The target is a PqqD family protein from Runella.

Target sequence: MDISPTQKFKLSSNQVSSSLDNETIILNHDAGVYYGLDEVGTLVWEQLQQNPATVEELTKVIVEEFDIDESTCENDIKALLKELMDEKLVEPVY

Starting nanobody, numbered sequentially along the chain: QVQLVESGGGLVQAGGSLRLSCAASGRTSSIYSMGWFRQAQGKEREFVATIASTKRLRYYTNSVKGRFTISRDDATNTVYLQMNSLKPEDTAIYYCAASESEDTDGIGDDTLYDYWGQGTQVTVSS

Co-folded model of the target and the binder:
Amino acid sequence: MDISPTQKFKLSSNQVSSSLDNETIILNHDAGVYYGLDEVGTLVWEQLQQNPATVEELTKVIVEEFDIDESTCENDIKALLKELMDEKLVEPVY
Amino acid sequence: QVQLVESGGGLVQAGGSLRLSCAASGRTSSIYSMGWFRQAQGKEREFVATIASTKRLRYYTNSVKGRFTISRDDATNTVYLQMNSLKPEDTAIYYCAASESEDTDGIGDDTLYDYWGQGTQVTVSS
Repeated sequence: MDISPTQKFKLSSNQVSSSLDNETIILNHDAGVYYGLDEVGTLVWEQLQQNPATVEELTKVIVEEFDIDESTCENDIKALLKELMDEKLVEPVY
Repeated sequence: QVQLVESGGGLVQAGGSLRLSCAASGRTSSIYSMGWFRQAQGKEREFVATIASTKRLRYYTNSVKGRFTISRDDATNTVYLQMNSLKPEDTAIYYCAASESEDTDGIGDDTLYDYWGQGTQVTVSS
């Protein structure tokens, strides 16, 4: 599914997370699986903890911190958000 | 076709550590996820951990929480499983698995995975 440029995303409320050494561990209350996020994924997660954000807003934050090509970063963030939505860790804001 | 070769198994005392490696060769550009399953004697094969091609999100079964870490080296198409604080119940044959599916639905289900290694034995003595 294509993501609209104006679509904001937020963290779902049914999860807990803990960050250490620029990595994040996430427990979904209902899942028999734990999730780990790398440094880039952690920064995305931390931005969403502060405020809902669009892909463009997240991309700007990531490219400032990491040496990643902007269009590659945008695609990576879209793929990550899709993965997080599939696991019900992130939701679109309507 | 993709071939998966595991290494790093062995005998270790409880509380010890092992690092498993799985090298993928062949048409590896079609692989989206690589991970590990294990099968103890007399039990069904169970999911352990998987890492997707994005490397941003990693998946672990609850029983290995905080003890196992999965990682991937894209340059060599190799996946690692760092196993710390090993327990006798971790004793099993560990299988590397790879999936061509972009969809992570059923990531813990062995039917998602298209390719399997021969397995490497991990034995944890008490």

All structures and binding outcomes here come from computation, and none has been measured.

## Mutant 1

The T54R, K55R, R58T variant is predicted to bind far less strongly than the starting design, our baseline. All three edits lie in CDR2, where Thr54 hydrogen-bonds to target Glu83, Lys55 grazes target Asp38 and Arg58 pairs backbones with target Gly36. The mutant cannot be placed reliably on the target, so we cannot tell which edit is responsible.

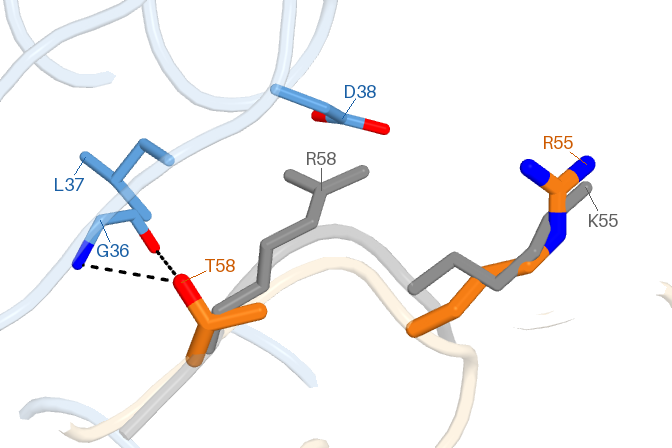
R58T and K55R near target Gly36, Leu37 and Asp38, with old side chains gray, new ones orange and target residues blue. In every panel, a dashed line is a polar contact in that particular model; a bond that most other predictions lack is treated as absent in the text.

## Mutant 2

In this binder, R58Y is predicted to leave binding about the same. Tyrosine keeps the backbone hydrogen bond to target Gly36 and also rests against target Leu37 and Asp38. The extra contact brings no clear gain, and arginine's charge seems dispensable here. The baseline keeps Arg58.

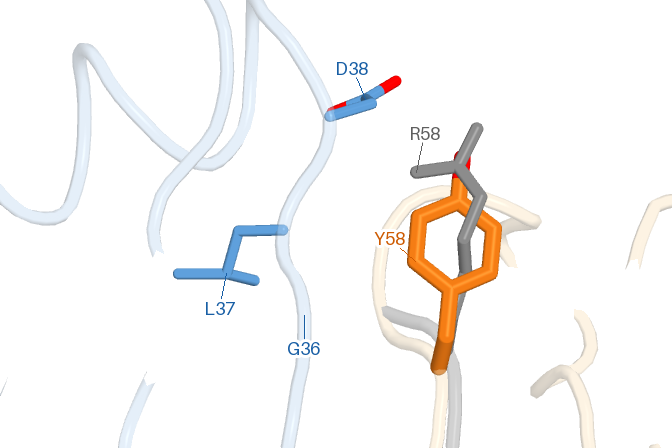
R58Y beside target Gly36, Leu37 and Asp38.

## Mutant 3

In the R56K variant, predicted recognition of the target is poorer. The binder's Arg56 pairs backbones with target Asp38, lies against Val40 and Leu80, and forms salt bridges to Asp38 and Asp76. With lysine, the docking becomes uncertain. Positive charge alone appears insufficient, perhaps because lysine lacks arginine's flat, hydrogen-bonding end.

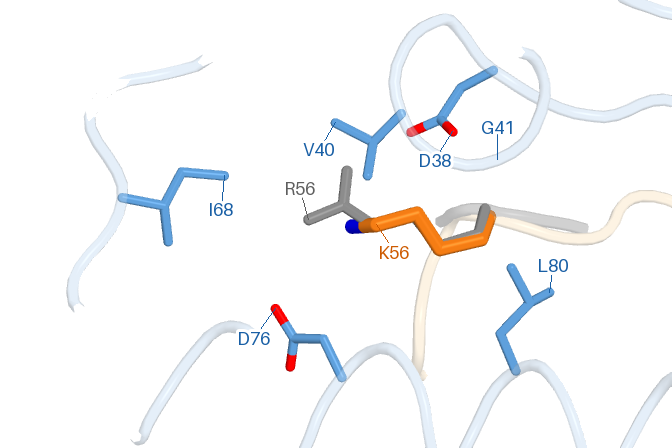
R56K among target Asp38, Val40, Asp76 and Leu80.

## Mutant 4

As far as binding the target goes, combining T54H, R58W and T104R is predicted to be detrimental. Larger side chains replace the binder's Thr54 and Arg58, and also Thr104 in CDR3, which skims target Asp86 and Glu87. No dependable complex emerges to explain the loss, and the baseline stands.

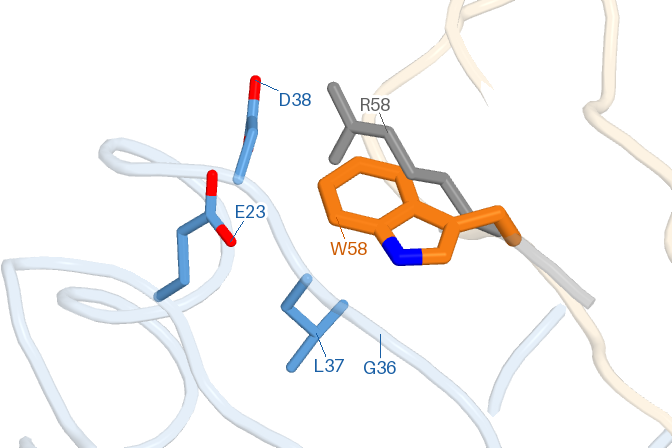
R58W near target Gly36, Leu37 and Asp38.

## Mutant 5

Together, R56H, R58M and G108T appear highly beneficial to predicted binding. His56 gives up arginine's salt bridges but keeps the backbone pairing with target Asp38, adds a hydrogen bond to it, and still meets target Val40 and Leu80. Met58 holds the backbone bond to target Gly36 and adds nonpolar contact with Leu37. In CDR3, Thr108 just reaches target Val33.

A compact polar ring may suit this partly acidic, partly greasy site, though no edit can be credited individually. All three enter the baseline.

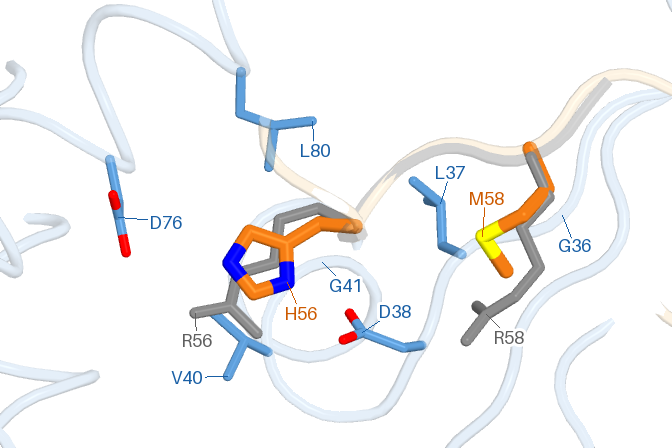
R56H and R58M against target Gly36, Leu37, Asp38, Val40 and Leu80.

## Mutant 6

The T54V, L57I, Y59P variant is expected to bind less strongly. Val54 lies against target Ala79 and Leu80 but cannot hydrogen-bond to Glu83. Ile57 keeps leucine's contacts with target Tyr35, Leu37, Glu83 and Leu84 and adds Leu80, while Pro59 retains target Tyr35 but loses Glu87.

The binder's Met58 also loses its packing against target Gly36 and Leu37, possibly because proline distorts the strand. New CDR3 interactions with target Lys82 and Asp86 do not rescue the mutant.

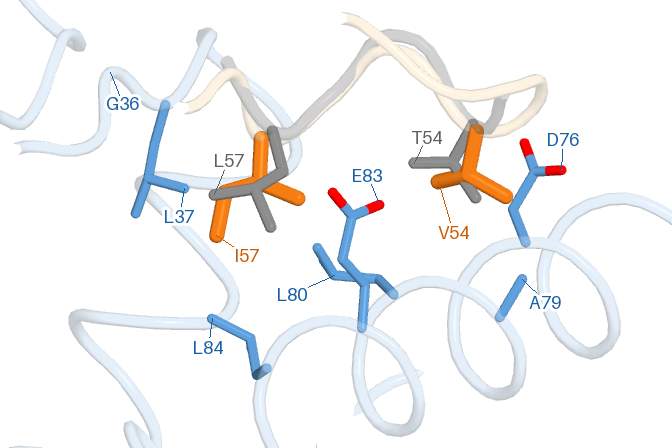
L57I and T54V near target Leu37, Ala79, Leu80, Glu83 and Leu84.

## Mutant 7

In this binder, T54V, Y59K and D103N together make little difference to predicted binding. Val54 again forfeits the bond to target Glu83, although the binder's Tyr32 now supplies one. Lys59 lies along target Val33 and Tyr35 and forms a salt bridge with Glu87. Asn103 removes a negative charge near target Asp86, while the binder's Asn62 loses its bond to target Gly32. Gains and losses may cancel, and the baseline is unchanged.

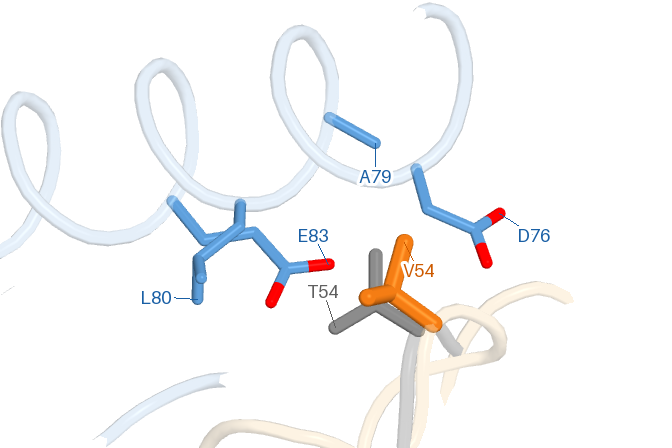
T54V beside target Ala79, Leu80 and Glu83.

## Mutant 8

In the S53K variant, modelled recognition of the target is intact. Like serine, this CDR2 lysine only brushes target Glu83, forming no salt bridge despite the opposite charges. The binder's Ala52 settles against Glu83 without evident benefit, so Ser53 stays.

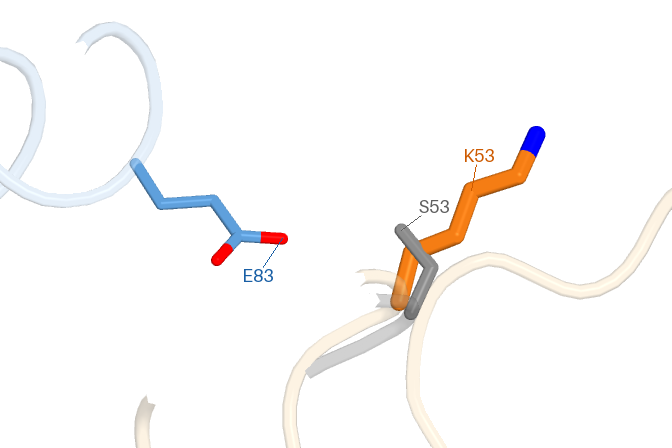
S53K near target Glu83.

## Mutant 9

For binding the target, the combination of T54F, L57I and D103E is expected to be detrimental. Phe54 loses threonine's contacts with target Ala79 and Glu83, suggesting that the ring is too bulky for that spot. Ile57 no longer reaches target Leu84, and the binder's His56 leaves target Leu80.

Glu103 gains a salt bridge to target Lys82, though it remains near the like-charged Asp86, and the binder's Lys55 gains one to target Glu83. These apparently cannot make up for the lost packing.

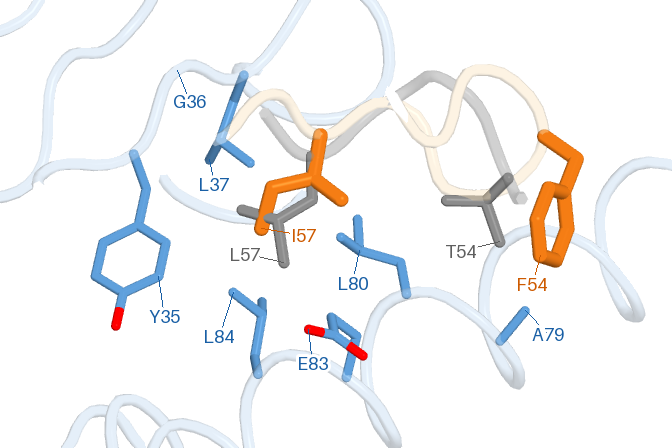
L57I and T54F near target Tyr35, Leu37, Ala79, Glu83 and Leu84.

## Mutant 10

Together, K55H, L57F and T108G appear detrimental to predicted binding. His55 stays as peripheral as lysine, and Gly108 gives up a faint contact with target Val33. Phe57 keeps leucine's partners and adds target Leu80, Glu87 and Leu89, but the binder's His56 comes away from Leu80. The larger ring may crowd its neighbor, so touching more residues need not mean fitting better.

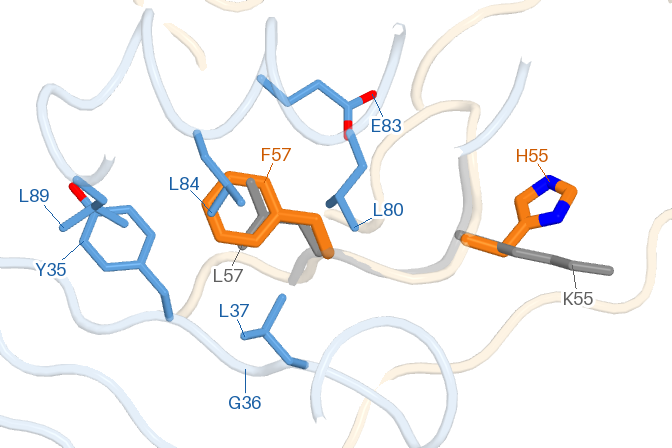
L57F and K55H near target Tyr35, Leu37, Leu80, Leu84 and Leu89.

## Mutant 11

The Y59M variant is predicted to bind more strongly. Methionine meets the same target residues as tyrosine, Tyr35 and Glu87, and the gains come earlier in CDR2. The binder's Ala52 now rests on target Glu83, the backbone of Ser53 hydrogen-bonds to that glutamate, and Thr54 reaches target Leu80. A slimmer, flexible side chain plausibly lets the loop seat more closely against the helix. Met59 joins the baseline.

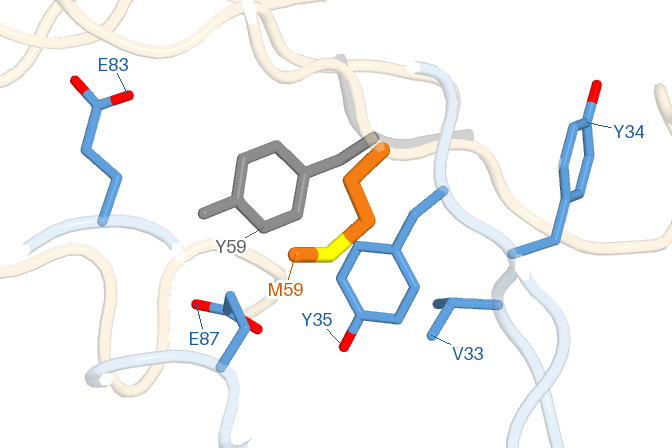
Y59M beside target Val33, Tyr35 and Glu87.

## Mutant 12

In this binder, A52I, S53K and L112E together reduce predicted binding. Ile52 keeps alanine's contact with target Glu83, but Lys53 loses the backbone bond to it, and the binder's His56 loses a hydrogen bond to target Asp76. Position 112 in CDR3 makes no lasting contact with the target, whichever side chain it carries. Any effect there would be indirect, perhaps through loop shape or added negative charge near an acidic target.

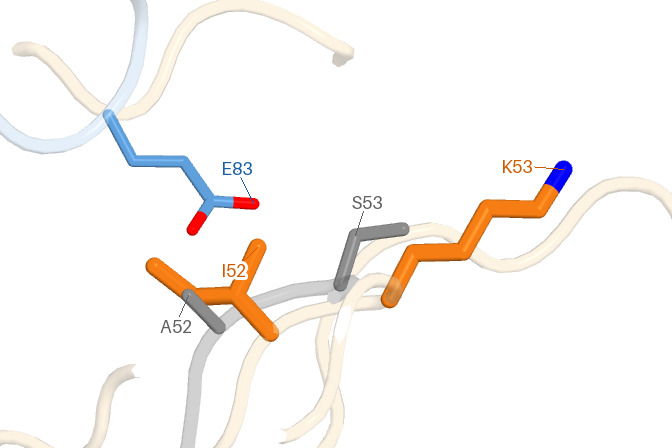
A52I and S53K near target Glu83.

## Mutant 13

In the T54N, D105N, T108S variant, predicted recognition of the target is poorer. Asn54 still hydrogen-bonds to target Glu83 but loses threonine's backbone bond to it and its snug fit against Ala79, Leu80 and Glu83. In CDR3, Asn105 gains contact with target Asp86, while Ser108 loses Val33. The bond from binder His56 to target Asp76 also goes. A polar group alone may be insufficient at position 54, although the other edits could contribute.

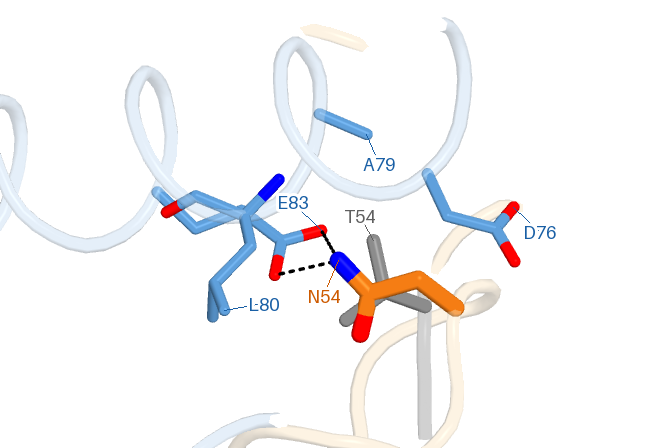
T54N among target Asp76, Ala79, Leu80 and Glu83.

## Mutant 14

As far as binding the target goes, A52I, S53K and K55G are jointly predicted to be beneficial. Ile52 lies against target Glu83, and this time Lys53 keeps its backbone bond to that residue. Gly55, like lysine, hardly engages target Asp38. Elsewhere, backbone bonds from binder Gly66 to target Tyr34 and from Thr104 to target Asp86 disappear, as does the unfavorable approach of binder Asp103 to Asp86.

Compared with mutant 12, this one has Gly55 and retains Leu112. Glycine may ease the CDR2 turn, but either difference could matter. All three edits are carried forward.

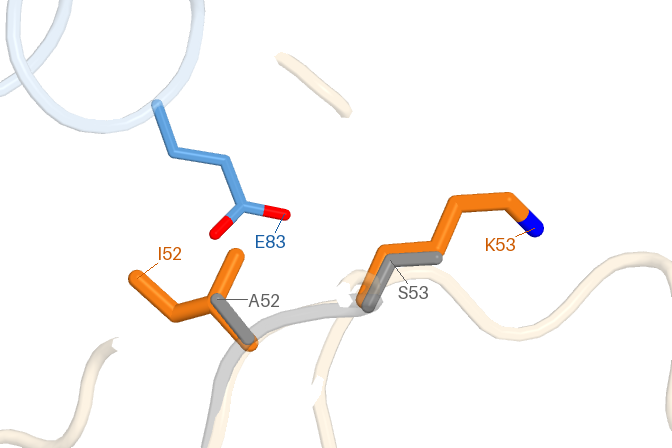
A52I and S53K beside target Glu83.

## Mutant 15

Combined, T54K, L57V and M59Y appear severely detrimental to predicted binding. Lys54 has none of threonine's contacts with target Ala79, Leu80 and Glu83, and the shorter Val57 falls short of target Leu84. Tyr59 keeps target Tyr35 and trades Val33 for Glu87, undoing an edit that helped earlier. The binder's Ile52 and His56 also lose contact with target Glu83 and Leu80, respectively, suggesting a broadly loosened grip on the helix.

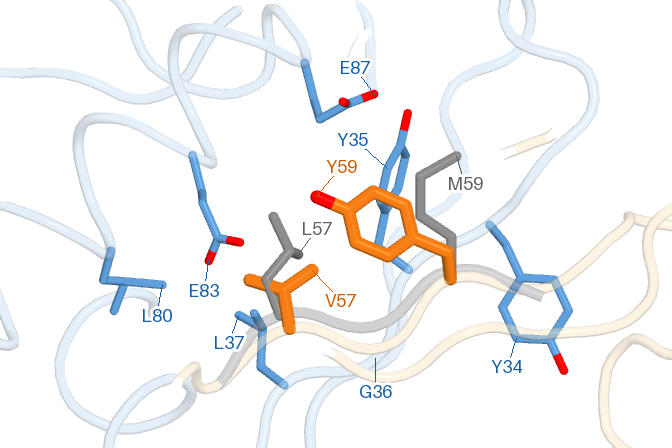
L57V and M59Y near target Tyr35, Leu37, Glu83 and Glu87.

## Mutant 16

The G55D, L57Y, M58I variant is expected to bind far less strongly. No trustworthy binding mode is found, so explanations are tentative. Asp55 would bring negative charge near target Asp38, Tyr57 a bulky polar ring into leucine's largely hydrophobic pocket, and Ile58 a branched side chain beside target Gly36 and Leu37. The baseline stays.

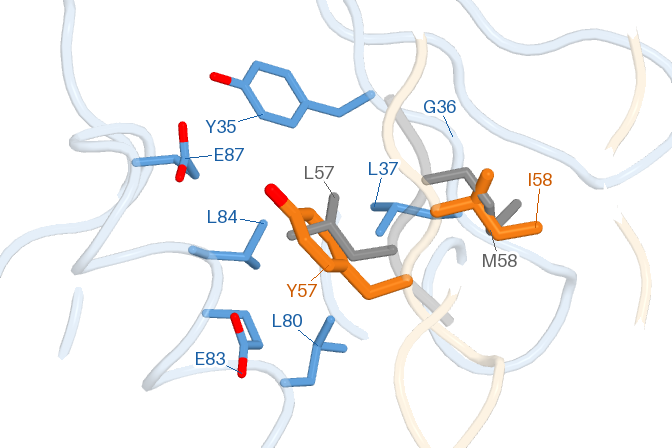
L57Y and M58I near target Tyr35, Gly36, Leu37 and Leu84.

## Mutant 17

In this binder, T54V, L57M and T104S together sharply reduce predicted binding. Val54 loses threonine's bonds to target Glu83 and only skims Asp76 and Ala79. Met57 keeps leucine's partners and adds target Leu80, while Ser104 bonds to target Glu83 and Asp86 instead of Glu87. The binder's Tyr32 and Glu102 also gain bonds, to target Glu83 and Lys82 respectively.

Losing the Thr54 anchor is a plausible cause, but mutant 7 tolerates valine there, so its cost probably depends on the surrounding residues.

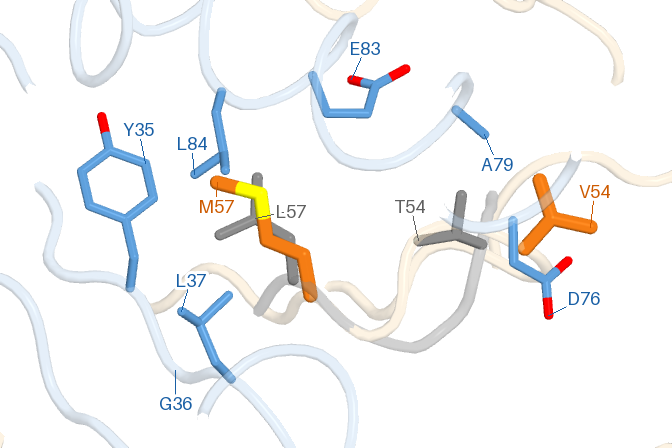
L57M and T54V near target Tyr35, Leu37, Ala79, Glu83 and Leu84.

## Mutant 18

In the I52F variant, predicted recognition of the target is essentially intact. Phe52 keeps the contact with target Glu83 and extends to Glu87, while the binder's Glu102 meets target Lys82. These charged neighbors may offer an aromatic ring little reward, and Ile52 stays.

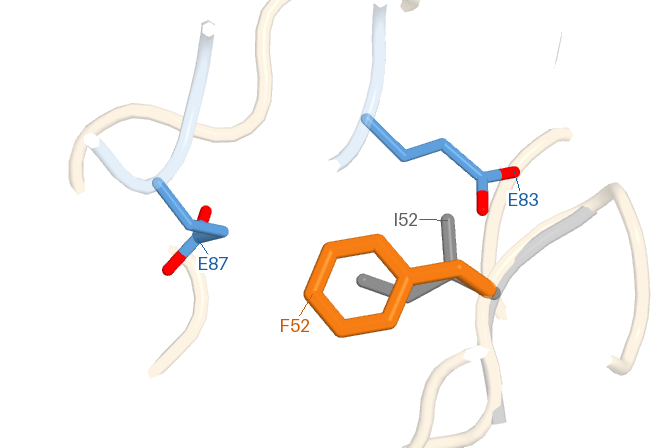
I52F beside target Glu83 and Glu87.

## What the target wants

The best design is mutant 14, carrying A52I, S53K, K55G, R56H, R58M, Y59M and G108T. It has a confidently modelled interface and is predicted to bind far better than the starting nanobody.

Final sequence: QVQLVESGGGLVQAGGSLRLSCAASGRTSSIYSMGWFRQAQGKEREFVATIIKTGHLMMYTNSVKGRFTISRDDATNTVYLQMNSLKPEDTAIYYCAASESEDTDGITDDTLYDYWGQGTQVTVSS

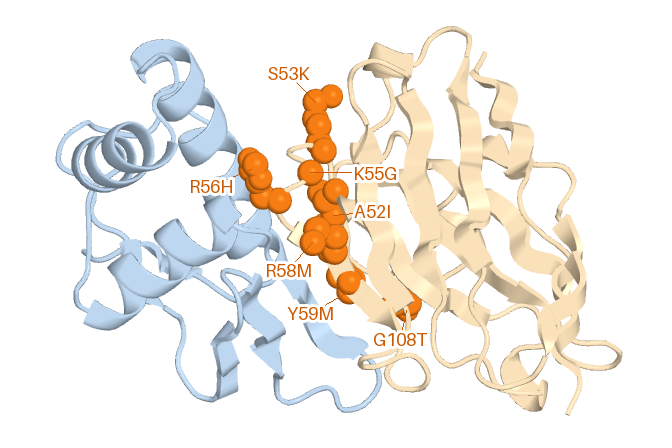
The final complex, with the target pale blue, the binder pale orange and side chains that differ from the start as orange spheres.

The predictions favor an interface carried by CDR2 and the adjoining framework. The backbones of binder residues 56, 58, 60 and 62 pair with target Asp38, Gly36, Tyr34 and Gly32, while residues 52 to 54 gather around target Glu83.

On the binder, position 54 appears best served by threonine, which is small, fits against target Ala79 and Leu80, and hydrogen-bonds to Glu83. Position 57 favors leucine among target Tyr35, Leu37 and Leu84. Every mutant replacing it fares worse, though always with other edits present. Histidine at 56 combines polar bonds to target Asp38 and Asp76 with nonpolar contact. Flexible methionine suits 58 and 59, with the clearest evidence at 59. Positions 52 and 53 are more permissive, and 55 can do without a side chain.

The predictions argue against lysine at 56 and, less directly, against bulky residues at 54 and proline at 59. Although this face of the target is acidic, they give little reason to add positive charge or peripheral contacts at the expense of a closely seated CDR2.